# Fitting a nanobody to a helical face of ribosomal protein uL22

A surface that mixes hydrocarbon with charge sets a binder two tasks. It must cover the nonpolar side chains closely, and it must replace the water it strips from the charged ones with suitable polar partners. The site considered here, on the bacterial large ribosomal subunit protein uL22, poses both: its helices expose leucine, isoleucine and phenylalanine beside a short stretch bearing aspartates and an arginine.

Target sequence: MEVKAKLRFTRIAPRKARLVADLIRGKKSEEALNILTFTPKAAARIVVKLLKSAIANATQKKIDVDRLYVKAITVDQGPTMKRFMPRALGRATPIRKRTSHITIVLDER

Starting nanobody (VHH) sequence: EVQLVESGGGVVQPGGSLRLSCAASGFTLSNYAEYWYRQAAGIERELIATIIIFNFAVYVDSVKGRFTISRDNSENTMYLQMNSLRAEDTGLYYCARLDERDRDSFYWGQGTLVTVSS

Nothing here has been assayed; all structures and effects on binding are a model's predictions. Residues are numbered sequentially along each chain, without an antibody numbering scheme.

In the starting model, the binder's CDR2 loop lies across the target's helices, framework residues meet target T59, Q60 and K62, and CDR1 and CDR3 face the stretch from target D64 to R67. Each round mutates the parent sequence, meaning the best design so far, and is judged against it.

## The aspartate patch and its surroundings

Round 1 makes the mutation L98F in CDR3, where the leucine rests against target D66. With phenylalanine in place, the binder is predicted to bind far more weakly. The model finds no reliable placement for the variant, so new contacts cannot be described. One possibility is that a broad, rigid ring fits poorly where an aliphatic chain can adjust. The starting design remains the parent.

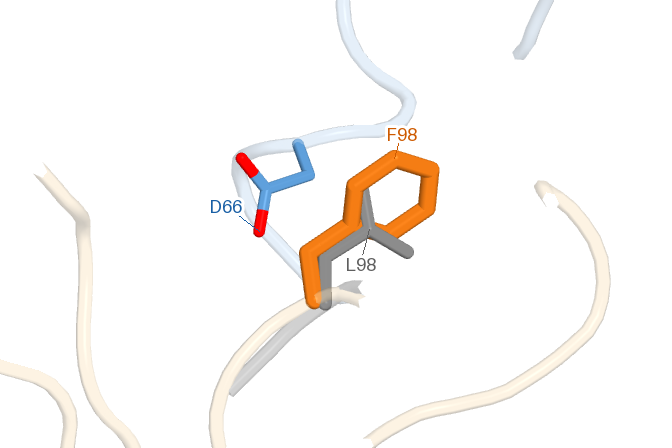
L98F near target D66, with the variant overlaid on the parent's pose, the old side chain in gray, the new one in orange and the target residue in blue. Here and below, any dashes link polar atoms that lie close in one sampled model; the discussion ignores those that don't recur across predictions.

Round 2 combines Y35N with L98D. Binder Y35, in CDR1, lies against target D64 and hydrogen-bonds to the D66 side chain and the backbone of V65 and D66, while binder L98 also touches D66. Predicted affinity falls steeply, and the pair is dropped. No dependable structure emerges, but asparagine is probably too short to reach the tyrosine's partners, and the aspartate would bring negative charge to an acidic patch.

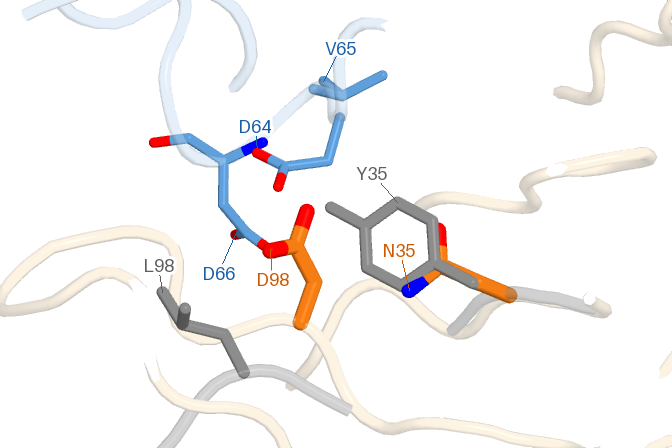
Y35N and L98D superimposed on the parent's pose, with target D64, V65 and D66.

Round 3 introduces L98T and F106L in CDR3, replacing side chains that touch target D66 and D64, respectively. Computed affinity turns out lower, so the parent stands. The variant's position on the target is uncertain. Both replacements are smaller and may cover the aspartates less well, though their effects cannot be separated.

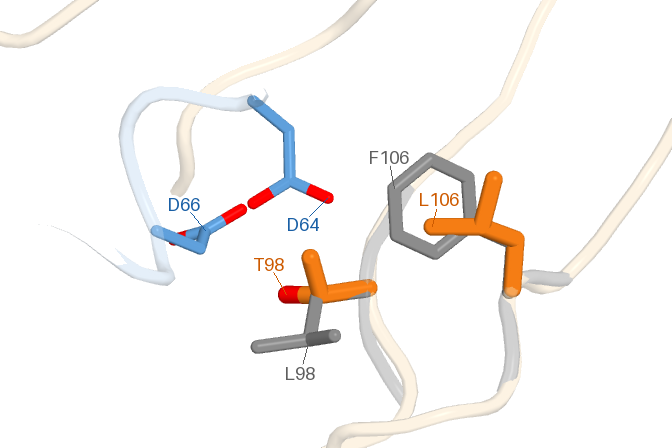
L98T and F106L laid over the parent's pose, beside target D64 and D66.

## Where the helices meet the charged stretch

Round 4 pairs V58W with D104E. Binder V58, in CDR2, nestles against target I55, A56 and T59, and binder D104, in CDR3, forms a salt bridge with target R67. The complex is expected to form much less readily, and neither mutation is kept. The model does not settle on a binding arrangement. Tryptophan may be too large for the valine's place on the helix, while glutamate keeps the charge but could shift the salt bridge.

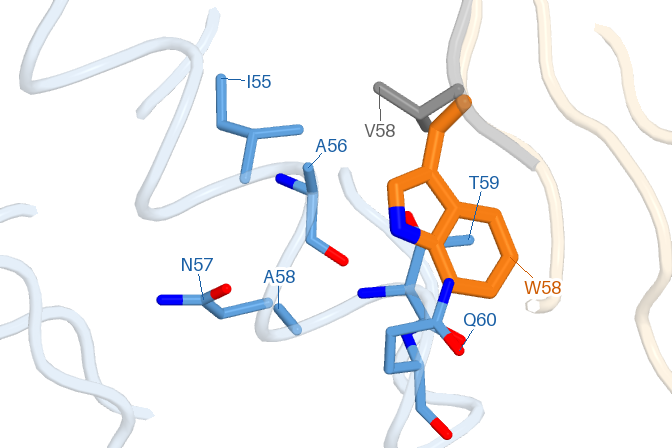
V58W overlaid on the parent's pose, with target I55, A56, N57, A58, T59 and Q60.

Round 5 tests I52R in CDR2, where isoleucine contacts target E30 and V65. Carrying this mutation, the binder is predicted to hold the target less well, and the parent is retained. Arginine might seem a natural partner for E30, but no trustworthy pose supports that pairing. Losing a compact nonpolar contact with V65 may cost more than the charge can repay.

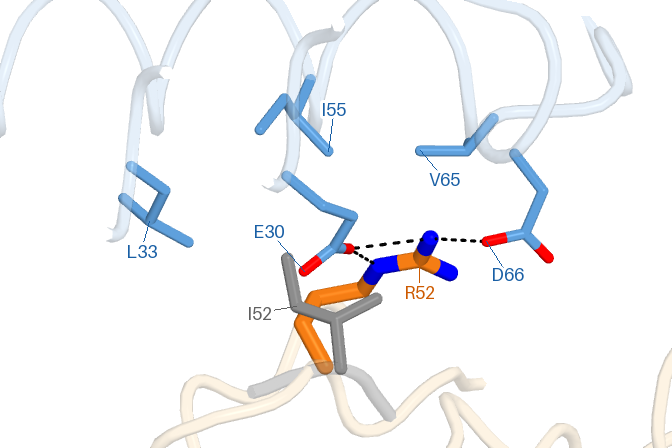
I52R among target E30, L33, I55, V65 and D66.

Round 6 makes T50I and L98V. The CDR2 threonine touches target V65, and the CDR3 leucine touches target D66. Predicted affinity goes down sharply, and both mutations are discarded. With the geometry unresolved, the cause is open: a branched isoleucine could sit awkwardly at position 50, or valine could fall short of the leucine's contact.

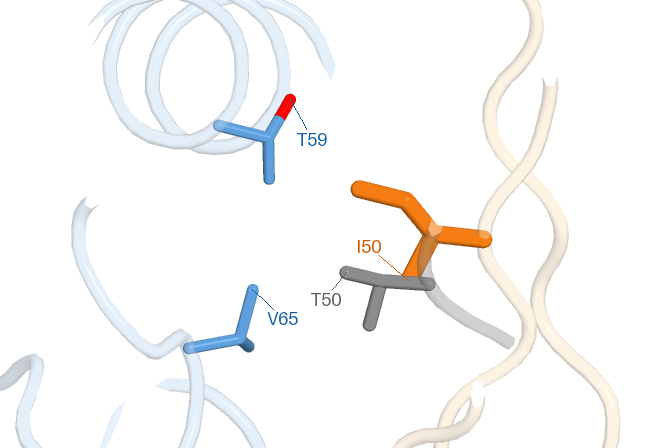
T50I beside target T59 and V65.

Round 7 makes F106Y, adding a hydroxyl to the CDR3 ring that lies against target D64. Modelled affinity turns out much higher, and this variant becomes the parent sequence. Binder Y106 both contacts and hydrogen-bonds to target D64 and R67. Nearby, binder Y37 in the framework gains a hydrogen bond to D64, and binder Y35 settles against target D66.

There are apparent costs, since binder D104 loses its salt bridge to target R67 and binder R103 comes near the like charge of target K28. The likely lesson is that a partly covered carboxylate needs hydrogen-bond donors, and that supplying them to D64 outweighs these costs.

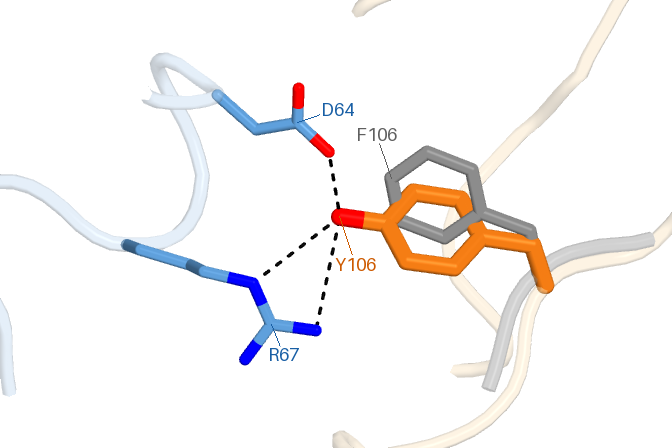
F106Y with target D64 and R67.

Round 8 applies A33N and I52K to the new parent. Binder A33, in CDR1, only grazes target E30 and D66, whereas binder I52 sits against target E30 and V65. The complex is predicted to form far less readily, so the pair is set aside. The binder cannot be placed with confidence. Lysine, like arginine before it, puts charge into a position that seems to prefer hydrocarbon, although crowding by the asparagine may contribute.

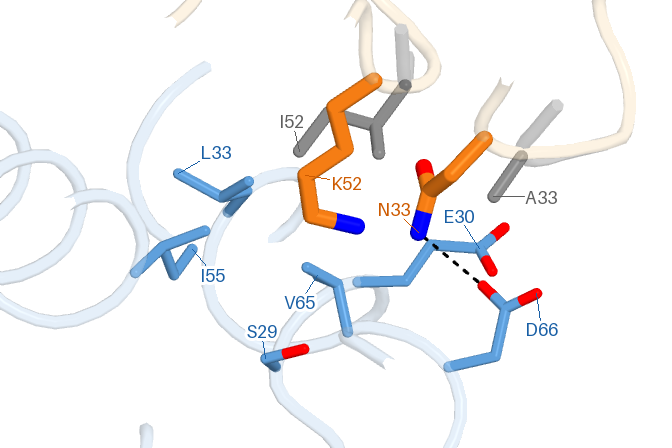
I52K and A33N with target S29, E30, L33, I55, V65 and D66.

Round 9 tests Y35R. In the parent, this tyrosine lies against target D64 and D66 and hydrogen-bonds to both the D66 side chain and the backbone of V65 and D66. With arginine there, the binder is expected to bind far worse, and tyrosine stays.

Binder R35 does form salt bridges with both aspartates, and binder D104 regains its bridge to target R67. However, the tyrosine's bonds to the target backbone disappear, as do those from binder Y37 to target D64 and from binder R103 to the backbone of target D66. Complementary charge appears to be a poor substitute for this well-aligned network.

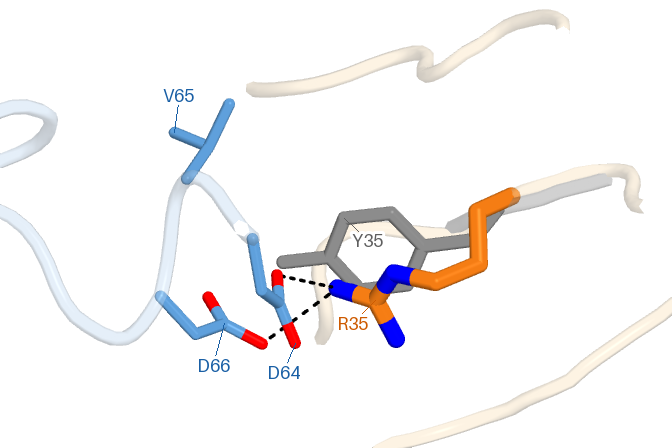
Y35R facing target D64, V65 and D66.

## CDR2 along the helices

Round 10 combines I53G and V58T. Binder I53 covers target E30, L33 and N34 and bonds to E30 through its own backbone, while binder V58 meets target I55, A56 and T59. Predicted affinity drops a long way, leaving the parent unchanged. There is no reliable complex to inspect. Glycine removes a nonpolar side chain and may loosen the loop, which could explain the loss, but this round does not isolate it.

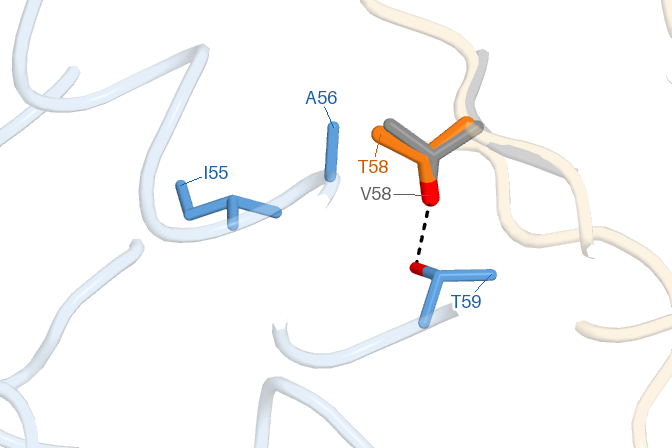
V58T against target I55, A56 and T59.

Round 11 makes F56N and Y59D. The ring of binder F56 rests on target K52 and I55, and the backbone of binder Y59 hydrogen-bonds to target Q60. Computed affinity comes out far lower, and neither change is carried forward. The binding mode is undetermined. Asparagine would give up much of the ring's nonpolar surface, and aspartate might disturb the strand that presents the backbone bond.

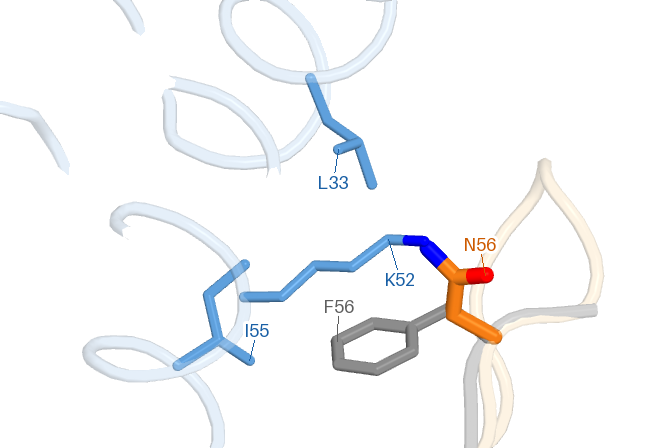
F56N superimposed on the parent's pose, with target L33, K52 and I55.

Round 12 pairs I52N with L98Y, altering the binder's contacts with target E30 and V65 in one place and D66 in the other. The modelled complex forms much less readily, and the parent is kept. Although no convincing pose is found, both mutations echo earlier rounds, with a polar group at position 52 and an aromatic ring at position 98. Either could be responsible.

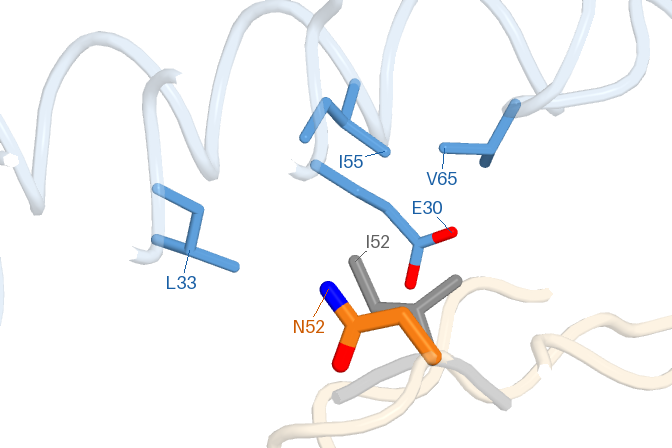
I52N laid over the parent's pose, with target E30, L33, I55 and V65.

Round 13 tests F54V, at a CDR2 phenylalanine that spans target L33, N34, T37 and F38. With valine in place, predicted binding is far weaker, so phenylalanine is retained. Binder V54 reaches only L33. Binder I53 also loses its backbone bond to target E30, and target V65 loses its contact with binder T50 and trades a backbone hydrogen bond with binder Y35 for simple packing. The large ring seems to bridge successive helical turns and thereby steady its neighbours.

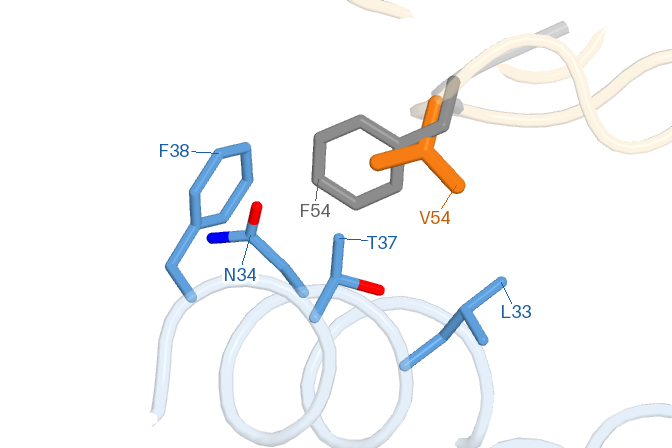
F54V with target L33, N34, T37 and F38.

Round 14 combines V58T with R103P. Binder V58 touches target I55, A56 and T59. Binder R103, in CDR3, lies near target K28, hydrogen-bonds to the backbone of target D66 and uses its own backbone to bond to target R67. Predicted affinity goes down, and the pair is not adopted.

Binder T58 preserves the valine's contacts and adds a hydrogen bond to T59. Proline keeps the backbone bond to R67 but loses the bond to D66, and binder T50 slips away from target V65. These contacts cast more suspicion on the proline, without proving the case.

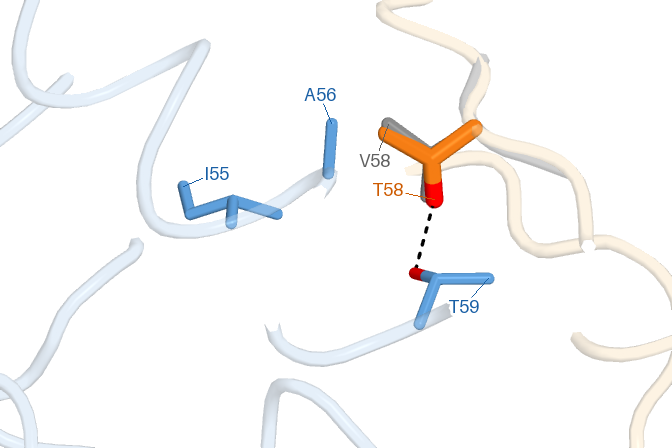
V58T beside target I55, A56 and T59.

Round 15 combines V58T with Y106K. The valine again starts against target I55, A56 and T59, and the tyrosine touches and hydrogen-bonds to target D64 and R67. Computed affinity turns out higher, and both mutations enter the parent sequence.

Threonine, nearly the same shape as valine, again keeps the packing and bonds to T59. Binder K106 forms a salt bridge with D64, and binder D104 recovers its bridge to R67, while binder R103 loses its backbone bond to that arginine. Giving D64 and R67 each an oppositely charged partner plausibly helps, but neither mutation is tested alone, so the gain belongs to the pair.

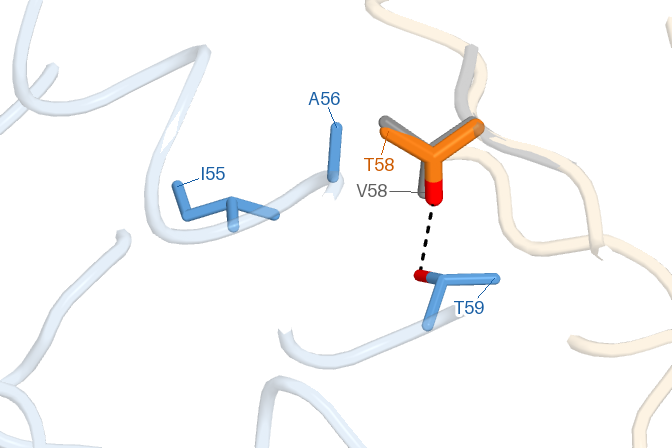
V58T with target I55, A56 and T59.

## In and around the charged stretch

Round 16 makes L98R in this parent, where the leucine still leans on target D66. The complex is expected to form about as readily as before, and leucine stays. Arginine maintains the contact and adds a salt bridge to D66. Its flexible stem may stand in for leucine as the rings and shorter side chains perhaps could not, while the cost of taking charges out of water may cancel the new attraction.

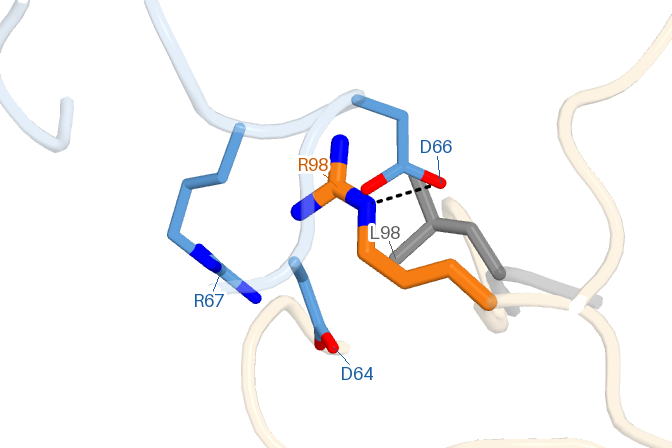
L98R near target D64, D66 and R67.

Round 17 tests E34M, at a CDR1 position with no persistent target contact. With methionine there, the binder is predicted to bind about equally well, and the parent is unchanged. Methionine makes no steady contact either, which probably explains the indifference. Binder T50 loses its contact with target V65 at no evident cost.

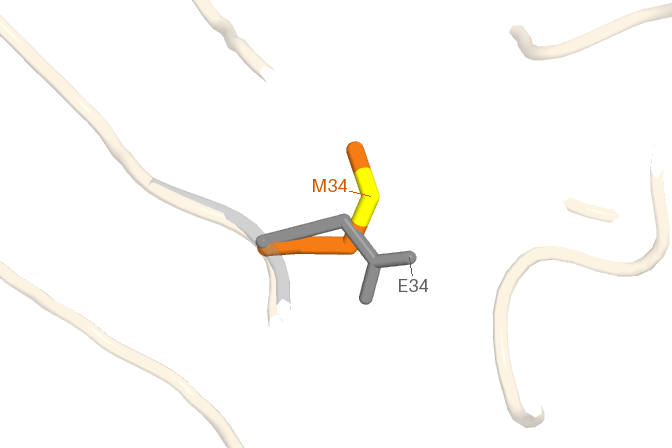
E34M, with no target residue close enough to be drawn.

Round 18 makes T50M, replacing the CDR2 threonine that touches target V65. Predicted affinity stays about the same, so threonine remains. The methionine reaches target D64 as well as V65, and binder K106 also comes to rest against D64. In exchange, binder Y37 loses its hydrogen bond to D64, and binder Y35 and T58 no longer pack against target D66 and I55, respectively. A flexible chain seems to be accommodated, with gains and losses roughly balancing.

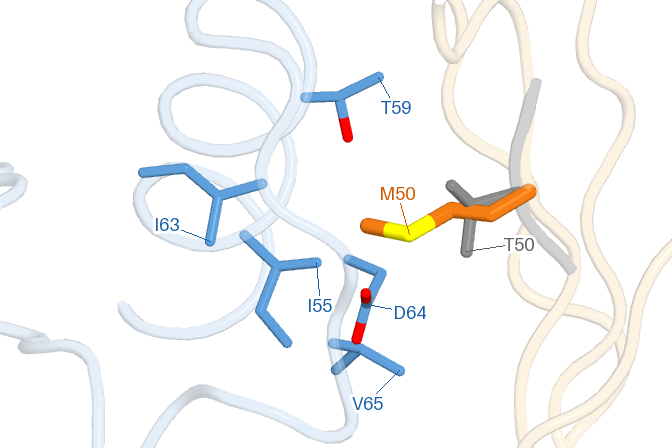
T50M among target I55, T59, I63, D64 and V65.

Round 19 makes R103D, reversing the charge of a CDR3 residue that now only brushes target R67 and R109. Modelled affinity turns out far lower, and the mutation is rejected. The variant has no well-defined pose, and the parent's contacts do not explain the loss, since an aspartate might have been expected to suit those arginines.

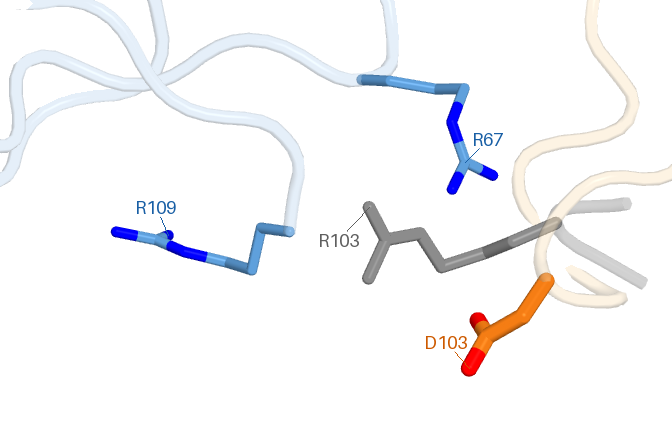
R103D overlaid on the parent's pose, with target R67 and R109.

## The interface as a whole

The best design of the series is the round 15 variant. It differs from the start by V58T and F106K, the latter reached by way of tyrosine. Its interface is modelled with confidence, and its predicted binding is far better than that of the starting design.

Final sequence: EVQLVESGGGVVQPGGSLRLSCAASGFTLSNYAEYWYRQAAGIERELIATIIIFNFATYVDSVKGRFTISRDNSENTMYLQMNSLRAEDTGLYYCARLDERDRDSKYWGQGTLVTVSS

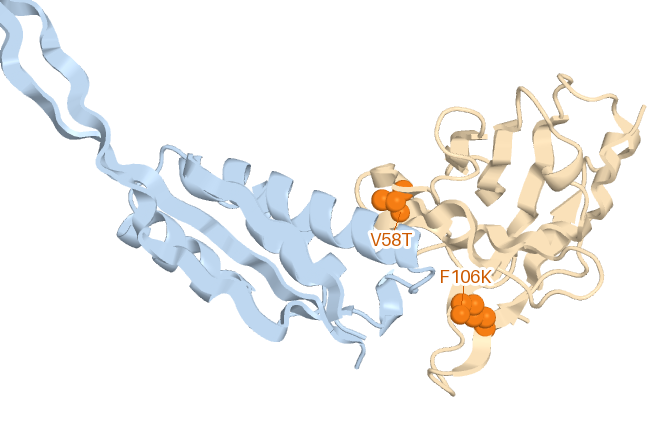
The whole final complex, with the target in pale blue, the binder in pale orange and the side chains that differ from the start as orange spheres.

Over the target's helices, the predictions favor a nonpolar CDR2 surface built from binder I52, I53, F54 and F56. The evidence is most direct for a large ring at 54 and for isoleucine over arginine at 52, since 53 and 56 change only alongside other positions. At binder position 58, a small branched side chain fits, and threonine can also bond to target T59. Binder E46, L47 and Y59 through D61 complete this surface around target Q60 and K62, though their roles are largely untested.

At the aspartate patch, the predictions favor well-placed hydrogen-bond donors. Binder Y35 ties down the target backbone, binder Y37 bonds to target D64, and position 106 does best with a polar tip for that same aspartate, either tyrosine or, together with T58, lysine. Binder position 98 accepts leucine or arginine, position 50 accepts threonine or methionine, and R103 is worth keeping despite its sparse contacts.

The changes to avoid, on these predictions, are shrinking the large CDR2 hydrophobes or making them polar, placing a ring at 98 or an acid at 103, and giving up Y35 for the sake of charge pairing. An added salt bridge does not by itself raise predicted affinity for this target, so it is best sought where the surrounding packing and the hydrogen bonds of Y35 can be preserved.